The target is a glutaredoxin family protein from Eubacteriales. The site in question combines a helical face, where methionines lie among charged side chains, with neighbouring loops rich in small and polar residues.

Target sequence: MKDITVYTSTTCSFCHMVKDYLDSKGLKYTEKNIAEDKEARMEMMKMGFTGVPVVIIGDEKILGYDKAKIDAALED

The starting binder is a nanobody: QVQLQESGGGLVQAGGSLRLSCVASGRTSGIVMSVWFRQAPGKERKFVAAIEGDIIAYAESVKGRFTISRDNAKNTVHLQMNSLKPEDTAVYYCHSWDVKYEADYWGKGTQVTVSS

A model of the two together, with the target as the first chain:
């Protein structure tokens, strides 16, 4: 089972879509809200991402609600 | 709205130093994090350094050579770049994240060119 982390913010509608999609597949994930968690903010920026959602699946880092990339990362 | 303006770029020989500045103006009270990114020709934009309060981080490639700092009284973030190398050549962008509006802001960039 691959570890899944989702970086979000409080007002982010695409972040809700990602979470709904993962929920629909029965997958567990860790949510890190960058509006509330300064360490999460720093982590995201260090990876080169400046916007949410960011979905981490194992070693794959995916910007945005990109269902095709999410599905591909889950298969590996 | 917040406006970010970089300055301090230029042409310098390898081993030299430059000091970049980024001044924020407008509604700046919600800005919590400031970041420097850089983009070399034909490459993706890369993280250089970030500061939020006492928390500071650097990309491995610049650690020990670059220092980020903040002057709260002037709403200014600095990047002191020492021991410059040709691979540091890039457009350097200032970035800020505003927690109140959950928005990010970008400067237009300043060119740094390091000649061998």
């Amino acid at each position: 089972m691959k570890d899944i982390t989702v970086y979000t913010s409080t007002t982010c509608s695409f972040c809700h879509m990602v979470k709904d999609y993962l929920d629909s597949k029965g997958l567990k994930y860790t949510e890190k809200n960058i509006a509330e968690d300064k360490e999460a903010r720093m982590e995201m920026m260090k990876m080169g991402f400046t916007g949410v959602p960011v979905v981490i699946i194992g070693d794959e880092k995916i910007l945005g609600y990109d269902k095709a990339k999410i599905d591909a990362a889950l298969e590996d | 709205q917040v406006q970010l303006q970089e300055s301090g770029g230029g042409l310098v020989q390898a081993g030299g130093s430059l000091r970049l500045s980024c001044v924020a103006s407008g509604r700046t009270s919600g800005i919590v994090m400031s970041v420097w990114f850089r983009q070399a020709p034909g490459k993706e934009r890369k993280f250089v350094a970030a500061i939020e309060g006492d928390i500071i981080a650097y990309a491995e490639s610049v650690k020990g050579r670059f220092t980020i700092s903040r002057d709260n009284a002037k709403n200014t973030v600095h990047l002191q770049m020492n021991s410059l190398k040709p691979e540091d050549t890039a457009v350097y962008y200032c970035h800020s994240w505003d927690v109140k509006y959950e928005a990010d802001y970008w400067g237009k960039g300043t060119q740094v060119t390091v000649s061998s």

All the structures and outcomes here come from computer predictions assessed at the interface, and none is measured. Residues are numbered sequentially along each chain, without an antibody numbering scheme.

In the starting model, binder residues Met33, Val35, Phe47, Ala50, Ile55, Ala57, His95 and Trp97 gather around the target's Met42 and Met45. Binder Glu52 forms a salt bridge with target Arg41, and binder Glu102 hydrogen bonds to the target loop from Ser9 to Thr11. Each mutant is built on the running best and compared with it.

What happens with p.Glu52Pro in CDR2 and p.Glu102Met in CDR3?

Prediction: The modelled interaction gets much weaker. Proline cannot form the salt bridge to target Arg41, and methionine cannot replace a carboxylate's hydrogen bonds to target Ser9, Thr10 and Thr11. Either loss could matter, but the mutant has no reliable pose to inspect.

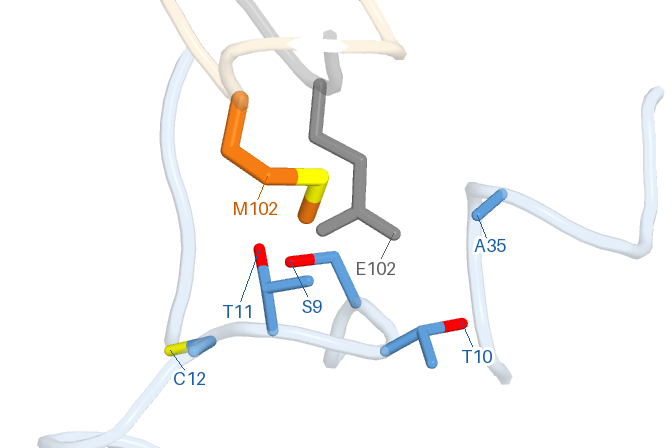
Binder p.Glu102Met is overlaid on the earlier pose near target Ser9, Thr10 and Thr11, with the old side chain gray, the new one orange and target residues blue. In every panel, a dashed line is a polar contact in that particular model; the text goes by what most predictions agree on, which may be fewer bonds.

How does p.Glu52Arg fare alongside p.Asp104Leu in CDR3?

Prediction: This pair greatly weakens the modelled interaction and leaves the binder's placement uncertain. Binder Asp104 only grazes target Thr50, so the likelier cause is the charge reversal, which would set an arginine opposite target Arg41.

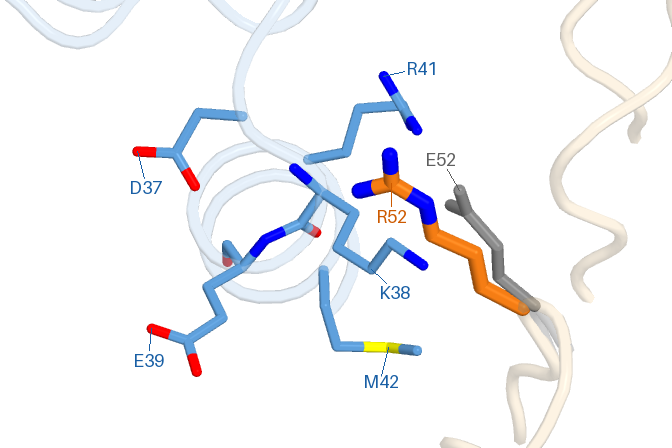
Binder p.Glu52Arg is overlaid on the earlier pose beside target Lys38, Arg41 and Met42.

What about two CDR1 mutations, p.Met33Tyr and p.Val35Ala?

Prediction: The modelled interaction is far weaker, with no dependable pose. In the running best, binder Met33 rests against target Arg41, Met42 and Met45, and binder Val35 also meets Met45. A rigid ring may crowd this patch while alanine leaves a gap, though their effects cannot be separated.

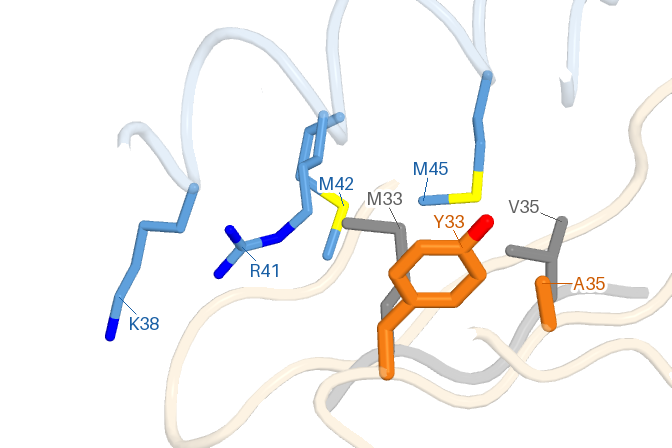
Binder p.Met33Tyr and p.Val35Ala appear with target Arg41, Met42 and Met45.

What does p.Glu52Asp do on its own?

Prediction: The modelled interaction gets stronger. Aspartate keeps the salt bridge to target Arg41 with one less methylene, while binder Phe37 loses a contact with target Gly48. The contacts show no obvious gain, but a shorter, less flexible acid may hold the bridge more easily. Asp52 is carried forward.

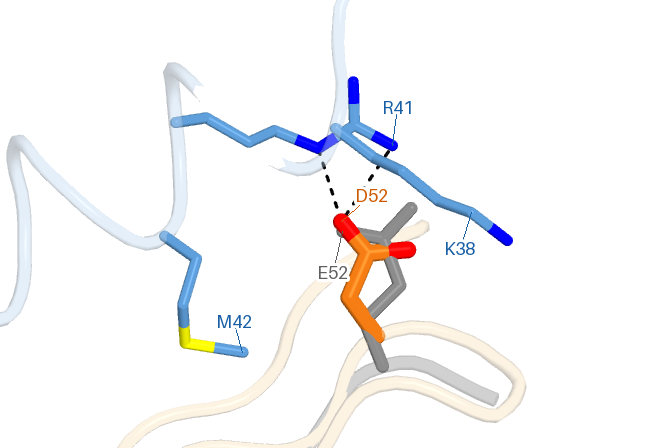
Binder p.Glu52Asp is shown beside target Lys38, Arg41 and Met42.

What follows from p.Asp52Leu and p.Asp54Val, both in CDR2?

Prediction: A much weaker modelled interaction results, and the binder cannot be placed with confidence. Two acids become hydrocarbons beside a positively charged part of the helix. Binder Asp54 only brushes target Lys38, so removing the bridge to target Arg41 probably matters more.

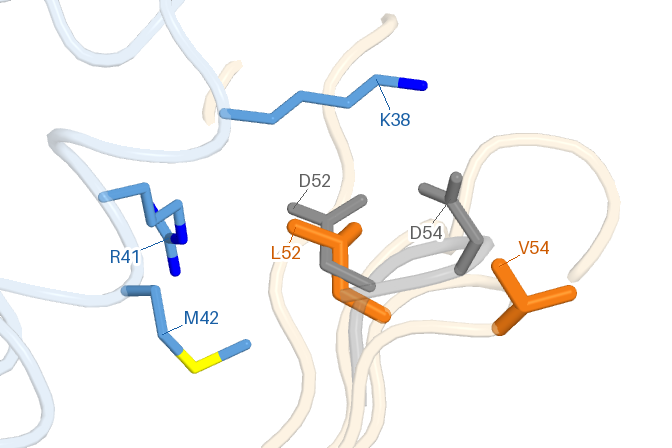
Binder p.Asp52Leu and p.Asp54Val are drawn with target Lys38, Arg41 and Met42.

How do p.Ala57Ser in CDR2 and p.Trp97Thr in CDR3 play out?

Prediction: The modelled interaction weakens sharply. Binder Ser57 still meets target Met42 and trades packing against Lys46 for a hydrogen bond to it. Binder Trp97 covers target Ile34, Ala35, Arg41 and Met45, whereas threonine scarcely reaches Met45. That lost surface is the likely cause.

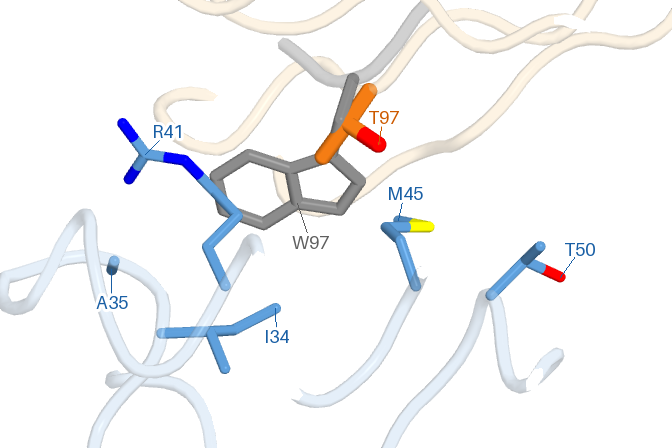
Binder p.Trp97Thr is shown among target Ile34, Ala35, Arg41 and Met45.

What changes when p.Val32Glu in CDR1 is paired with p.Asp52Trp?

Prediction: The modelled interaction ends up far weaker, and the mutant settles into no clear pose. In the running best, binder Val32 rests against target Arg41 and binder Asp52 forms a salt bridge with it. Tryptophan removes that acid and adds bulk, and a new acid at binder position 32 apparently cannot stand in for it. Losing valine's nonpolar contact may also contribute.

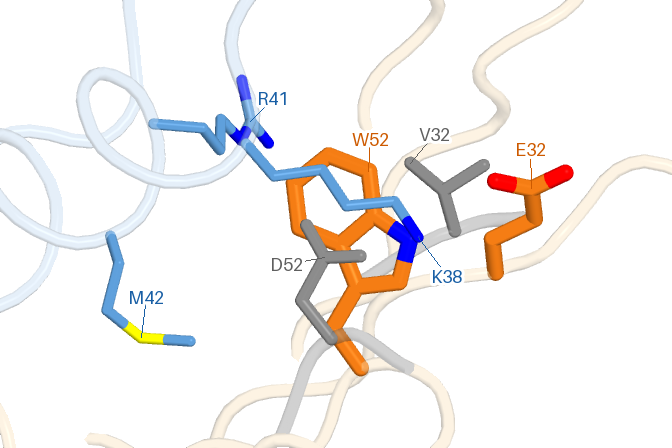
Binder p.Val32Glu and p.Asp52Trp are drawn near target Lys38, Arg41 and Met42.

What is the effect of p.Asp104Asn?

Prediction: The modelled interaction stays about the same. Where the binder's aspartate hardly meets target Thr50, asparagine lies against it and hydrogen bonds to its backbone. The new bond may simply replace one to water. The running best keeps Asp104.

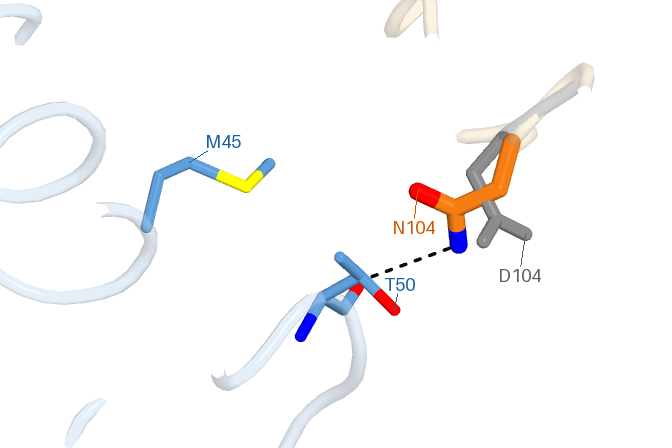
Binder p.Asp104Asn appears with target Met45 and Thr50.

What comes of combining p.Ile55Leu in CDR2 with p.Trp97Tyr?

Prediction: Together they strengthen the modelled interaction. Binder Leu55 keeps isoleucine's contacts with target Lys38 and Met42 and adds Glu39. Binder Tyr97 holds on to target Ile34 and Arg41 but gives up Ala35 and Met45, while binder Glu102 picks up contact with that alanine. Leucine's branching may suit the helix, and tyrosine preserves an aromatic face, but neither can be credited alone. Both join the running best.

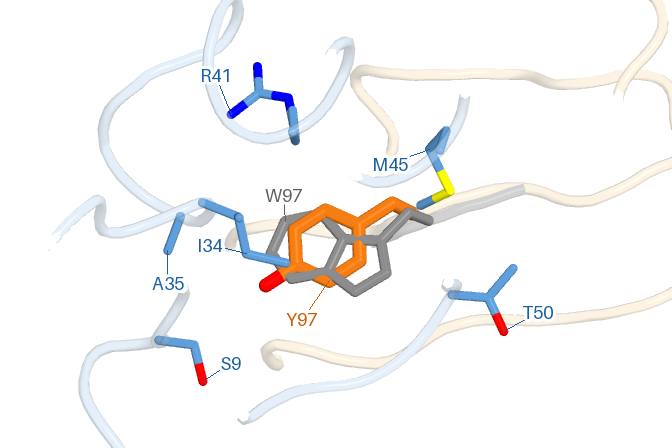
Binder p.Trp97Tyr is drawn with target Ile34, Ala35, Arg41 and Met45.

How does the design respond to p.Asp54Glu with p.His95Ser in CDR3?

Prediction: Its modelled interaction becomes far weaker. Binder position 54 remains at the fringe of target Lys38. Binder His95 sits against target Met45 and Thr50, but serine only skims Thr50, probably leaving a hollow. New contacts from binder Tyr97 to target Met45 and from binder Asp104 to target Thr50 do not compensate.

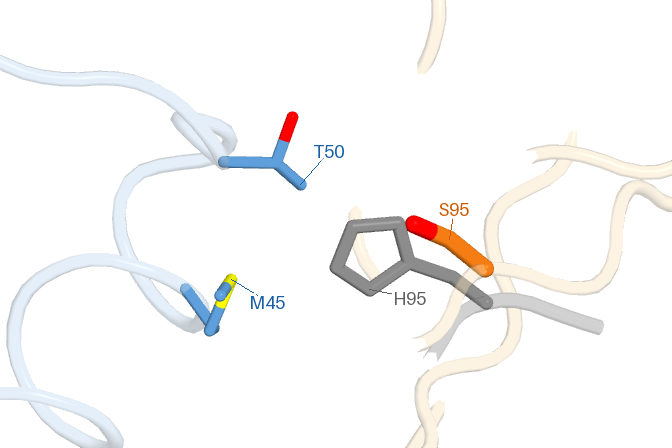
Binder p.His95Ser is shown beside target Met45 and Thr50.

What if the mutant carries p.Val35Lys and p.Tyr97Met?

Prediction: The modelled interaction loses a great deal of strength, and no trustworthy pose emerges. Lysine would bring a charge to where valine meets the nonpolar target Met45, and methionine removes the ring lying against target Ile34 and Arg41. Either could be responsible.

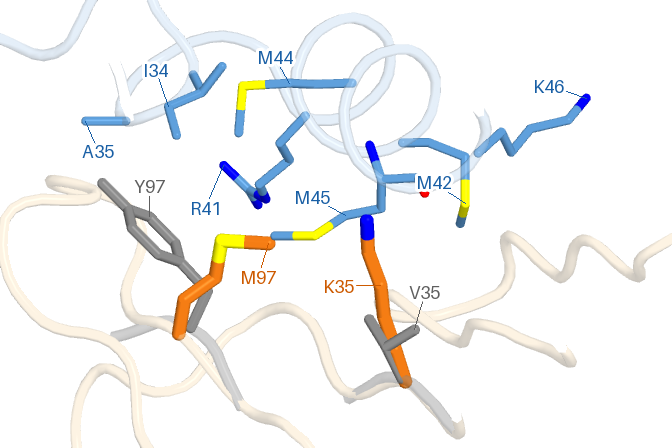
Binder p.Val35Lys and p.Tyr97Met are overlaid on the earlier pose near target Ile34, Arg41 and Met45.

Where does the single mutation p.Asp52Tyr lead?

Prediction: It makes the modelled interaction much weaker. Tyrosine still touches target Lys38 and Arg41, but the salt bridge is gone. Binder Val32 also loses target Arg41, binder Leu55 loses target Met42, and binder Glu102 loses a hydrogen bond to target Thr10. A new bridge from binder Asp104 to target Arg41 and contact between binder Phe37 and target Met45 do not offset this, suggesting that a compact acid is needed at position 52 itself.

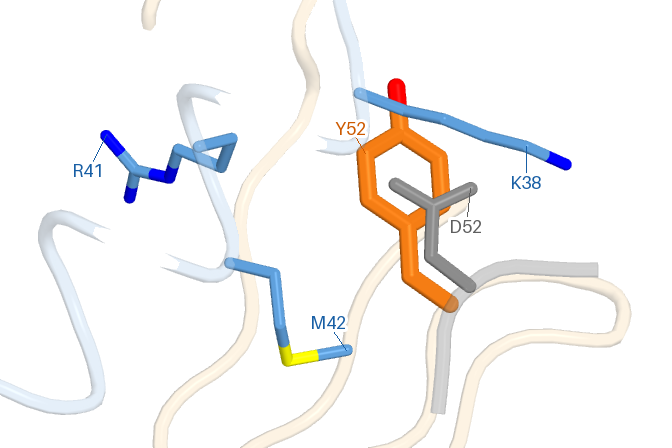
Binder p.Asp52Tyr appears with target Lys38, Arg41 and Met42.

What do the CDR3 mutations p.Val99Ala and p.Asp104Gly bring?

Prediction: The modelled interaction comes out stronger. Binder Ala99 touches target Ala35 as valine does, and binder Gly104 has no consistent target contact in place of aspartate's marginal one with Thr50. These contacts do not explain the gain, though smaller residues might let the loop settle more comfortably. Both mutations are kept.

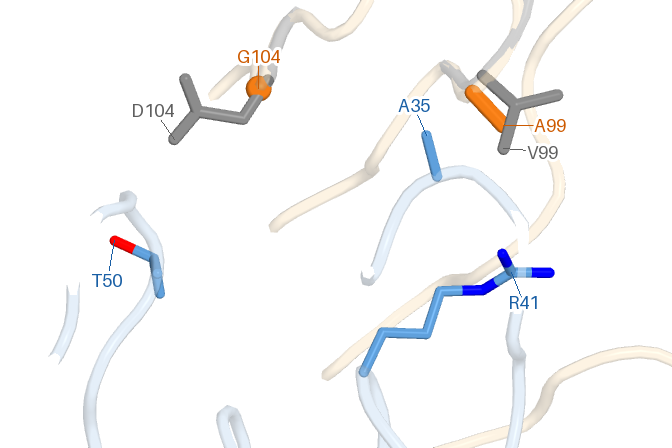
Binder p.Val99Ala and p.Asp104Gly are shown with target Ala35, Arg41 and Thr50.

How about p.Leu55Phe together with p.Ala99Met?

Prediction: The modelled interaction is greatly weakened, and the binding pose is unresolved. Binder Leu55 fits against target Lys38, Glu39 and Met42, and binder Ala99 against target Ala35. Both replacements are larger, so crowding at either spot is plausible.

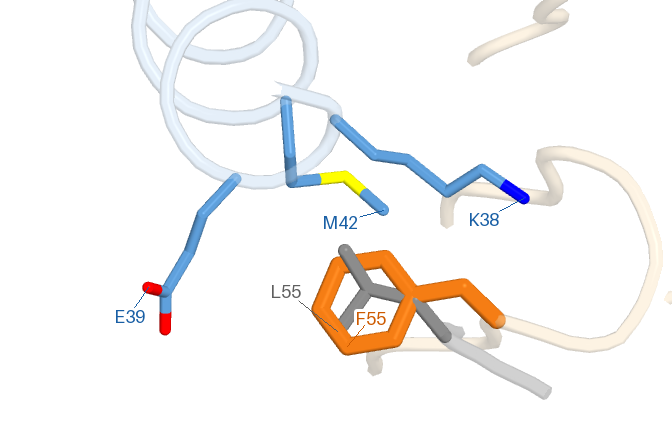
Binder p.Leu55Phe is drawn beside target Lys38, Glu39 and Met42.

What happens when p.Tyr97Glu is the only mutation?

Prediction: The modelled interaction gets far weaker. In the running best, binder Tyr97 lies against target Ile34, Ala35 and Arg41. Glutamate meets only target Met45 and forms no bridge to Arg41, and binder Ala99 loses target Ala35. This spot appears to favor a broad ring over a complementary charge.

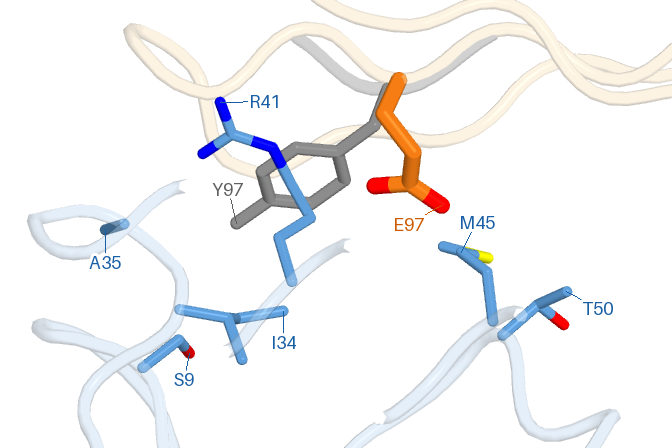
Binder p.Tyr97Glu appears among target Ile34, Ala35, Arg41 and Met45.

What results from p.Val32Phe in CDR1 and p.Asp54His?

Prediction: The modelled interaction weakens. Binder Val32 leans on target Arg41, yet the larger phenylalanine finds no lasting contact, and binder His54 loses aspartate's faint touch on target Lys38. Reduced packing around the arginine may be the reason, although neither mutation is tested alone.

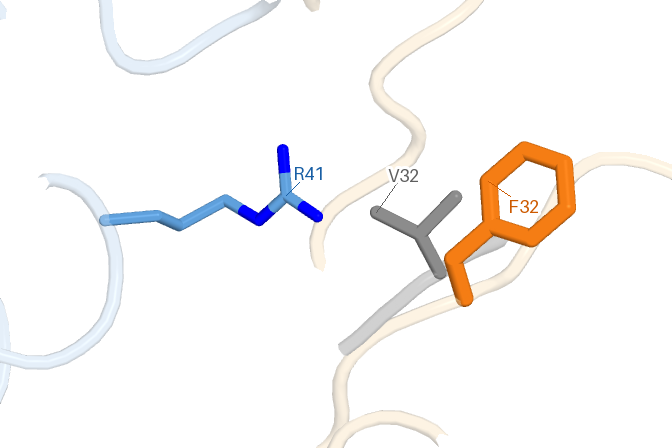
Binder p.Val32Phe is shown with target Arg41.

The best design overall carries p.Glu52Asp, p.Ile55Leu, p.Trp97Tyr, p.Val99Ala and p.Asp104Gly. Its modelled interaction is much stronger than the starting nanobody's, and its interface is predicted with confidence.

Final sequence: QVQLQESGGGLVQAGGSLRLSCVASGRTSGIVMSVWFRQAPGKERKFVAAIDGDLIAYAESVKGRFTISRDNAKNTVHLQMNSLKPEDTAVYYCHSYDAKYEAGYWGKGTQVTVSS

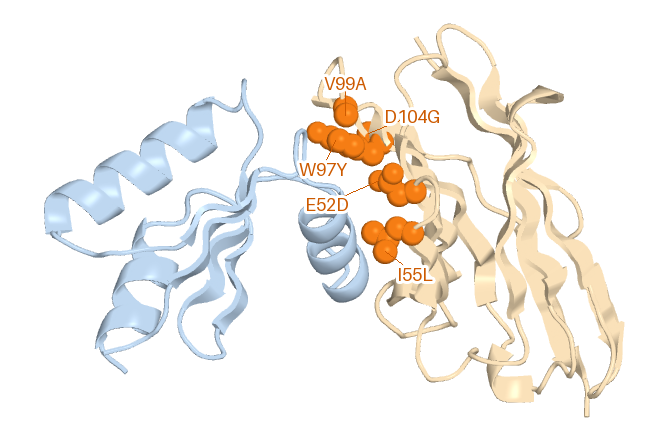
The whole final complex shows the target in pale blue and the binder in pale orange, with side chains that differ from the start as orange spheres.

So what does this target want from a binder? Around target Arg41, the predictions favor an acid at binder position 52, with aspartate ahead of glutamate, and an aromatic ring at position 97 that also covers target Ile34 and Ala35. Single mutations support both preferences.

Over target Met42 and Met45, the models favor a fitted, largely nonpolar surface, supplied by binder Met33, Val35, Phe47, Ala50, Leu55, Ala57 and His95. At the edges, binder Val32 meets target Arg41, binder Glu102 hydrogen bonds to the target's Ser9 to Thr11 loop, and the framework's Phe37 and Trp106 rest on target Thr50. Small residues at binder positions 99 and 104 are favored as a pair. These preferences are less certain, since they rest on paired mutations or on contacts alone.

The predictions argue against removing the acid at binder position 52 or the ring at 97. More tentatively, they disfavor shrinking His95, replacing Glu102 with a nonpolar residue, placing a charge at 35, or adding bulk at 32, 33, 55 or 99.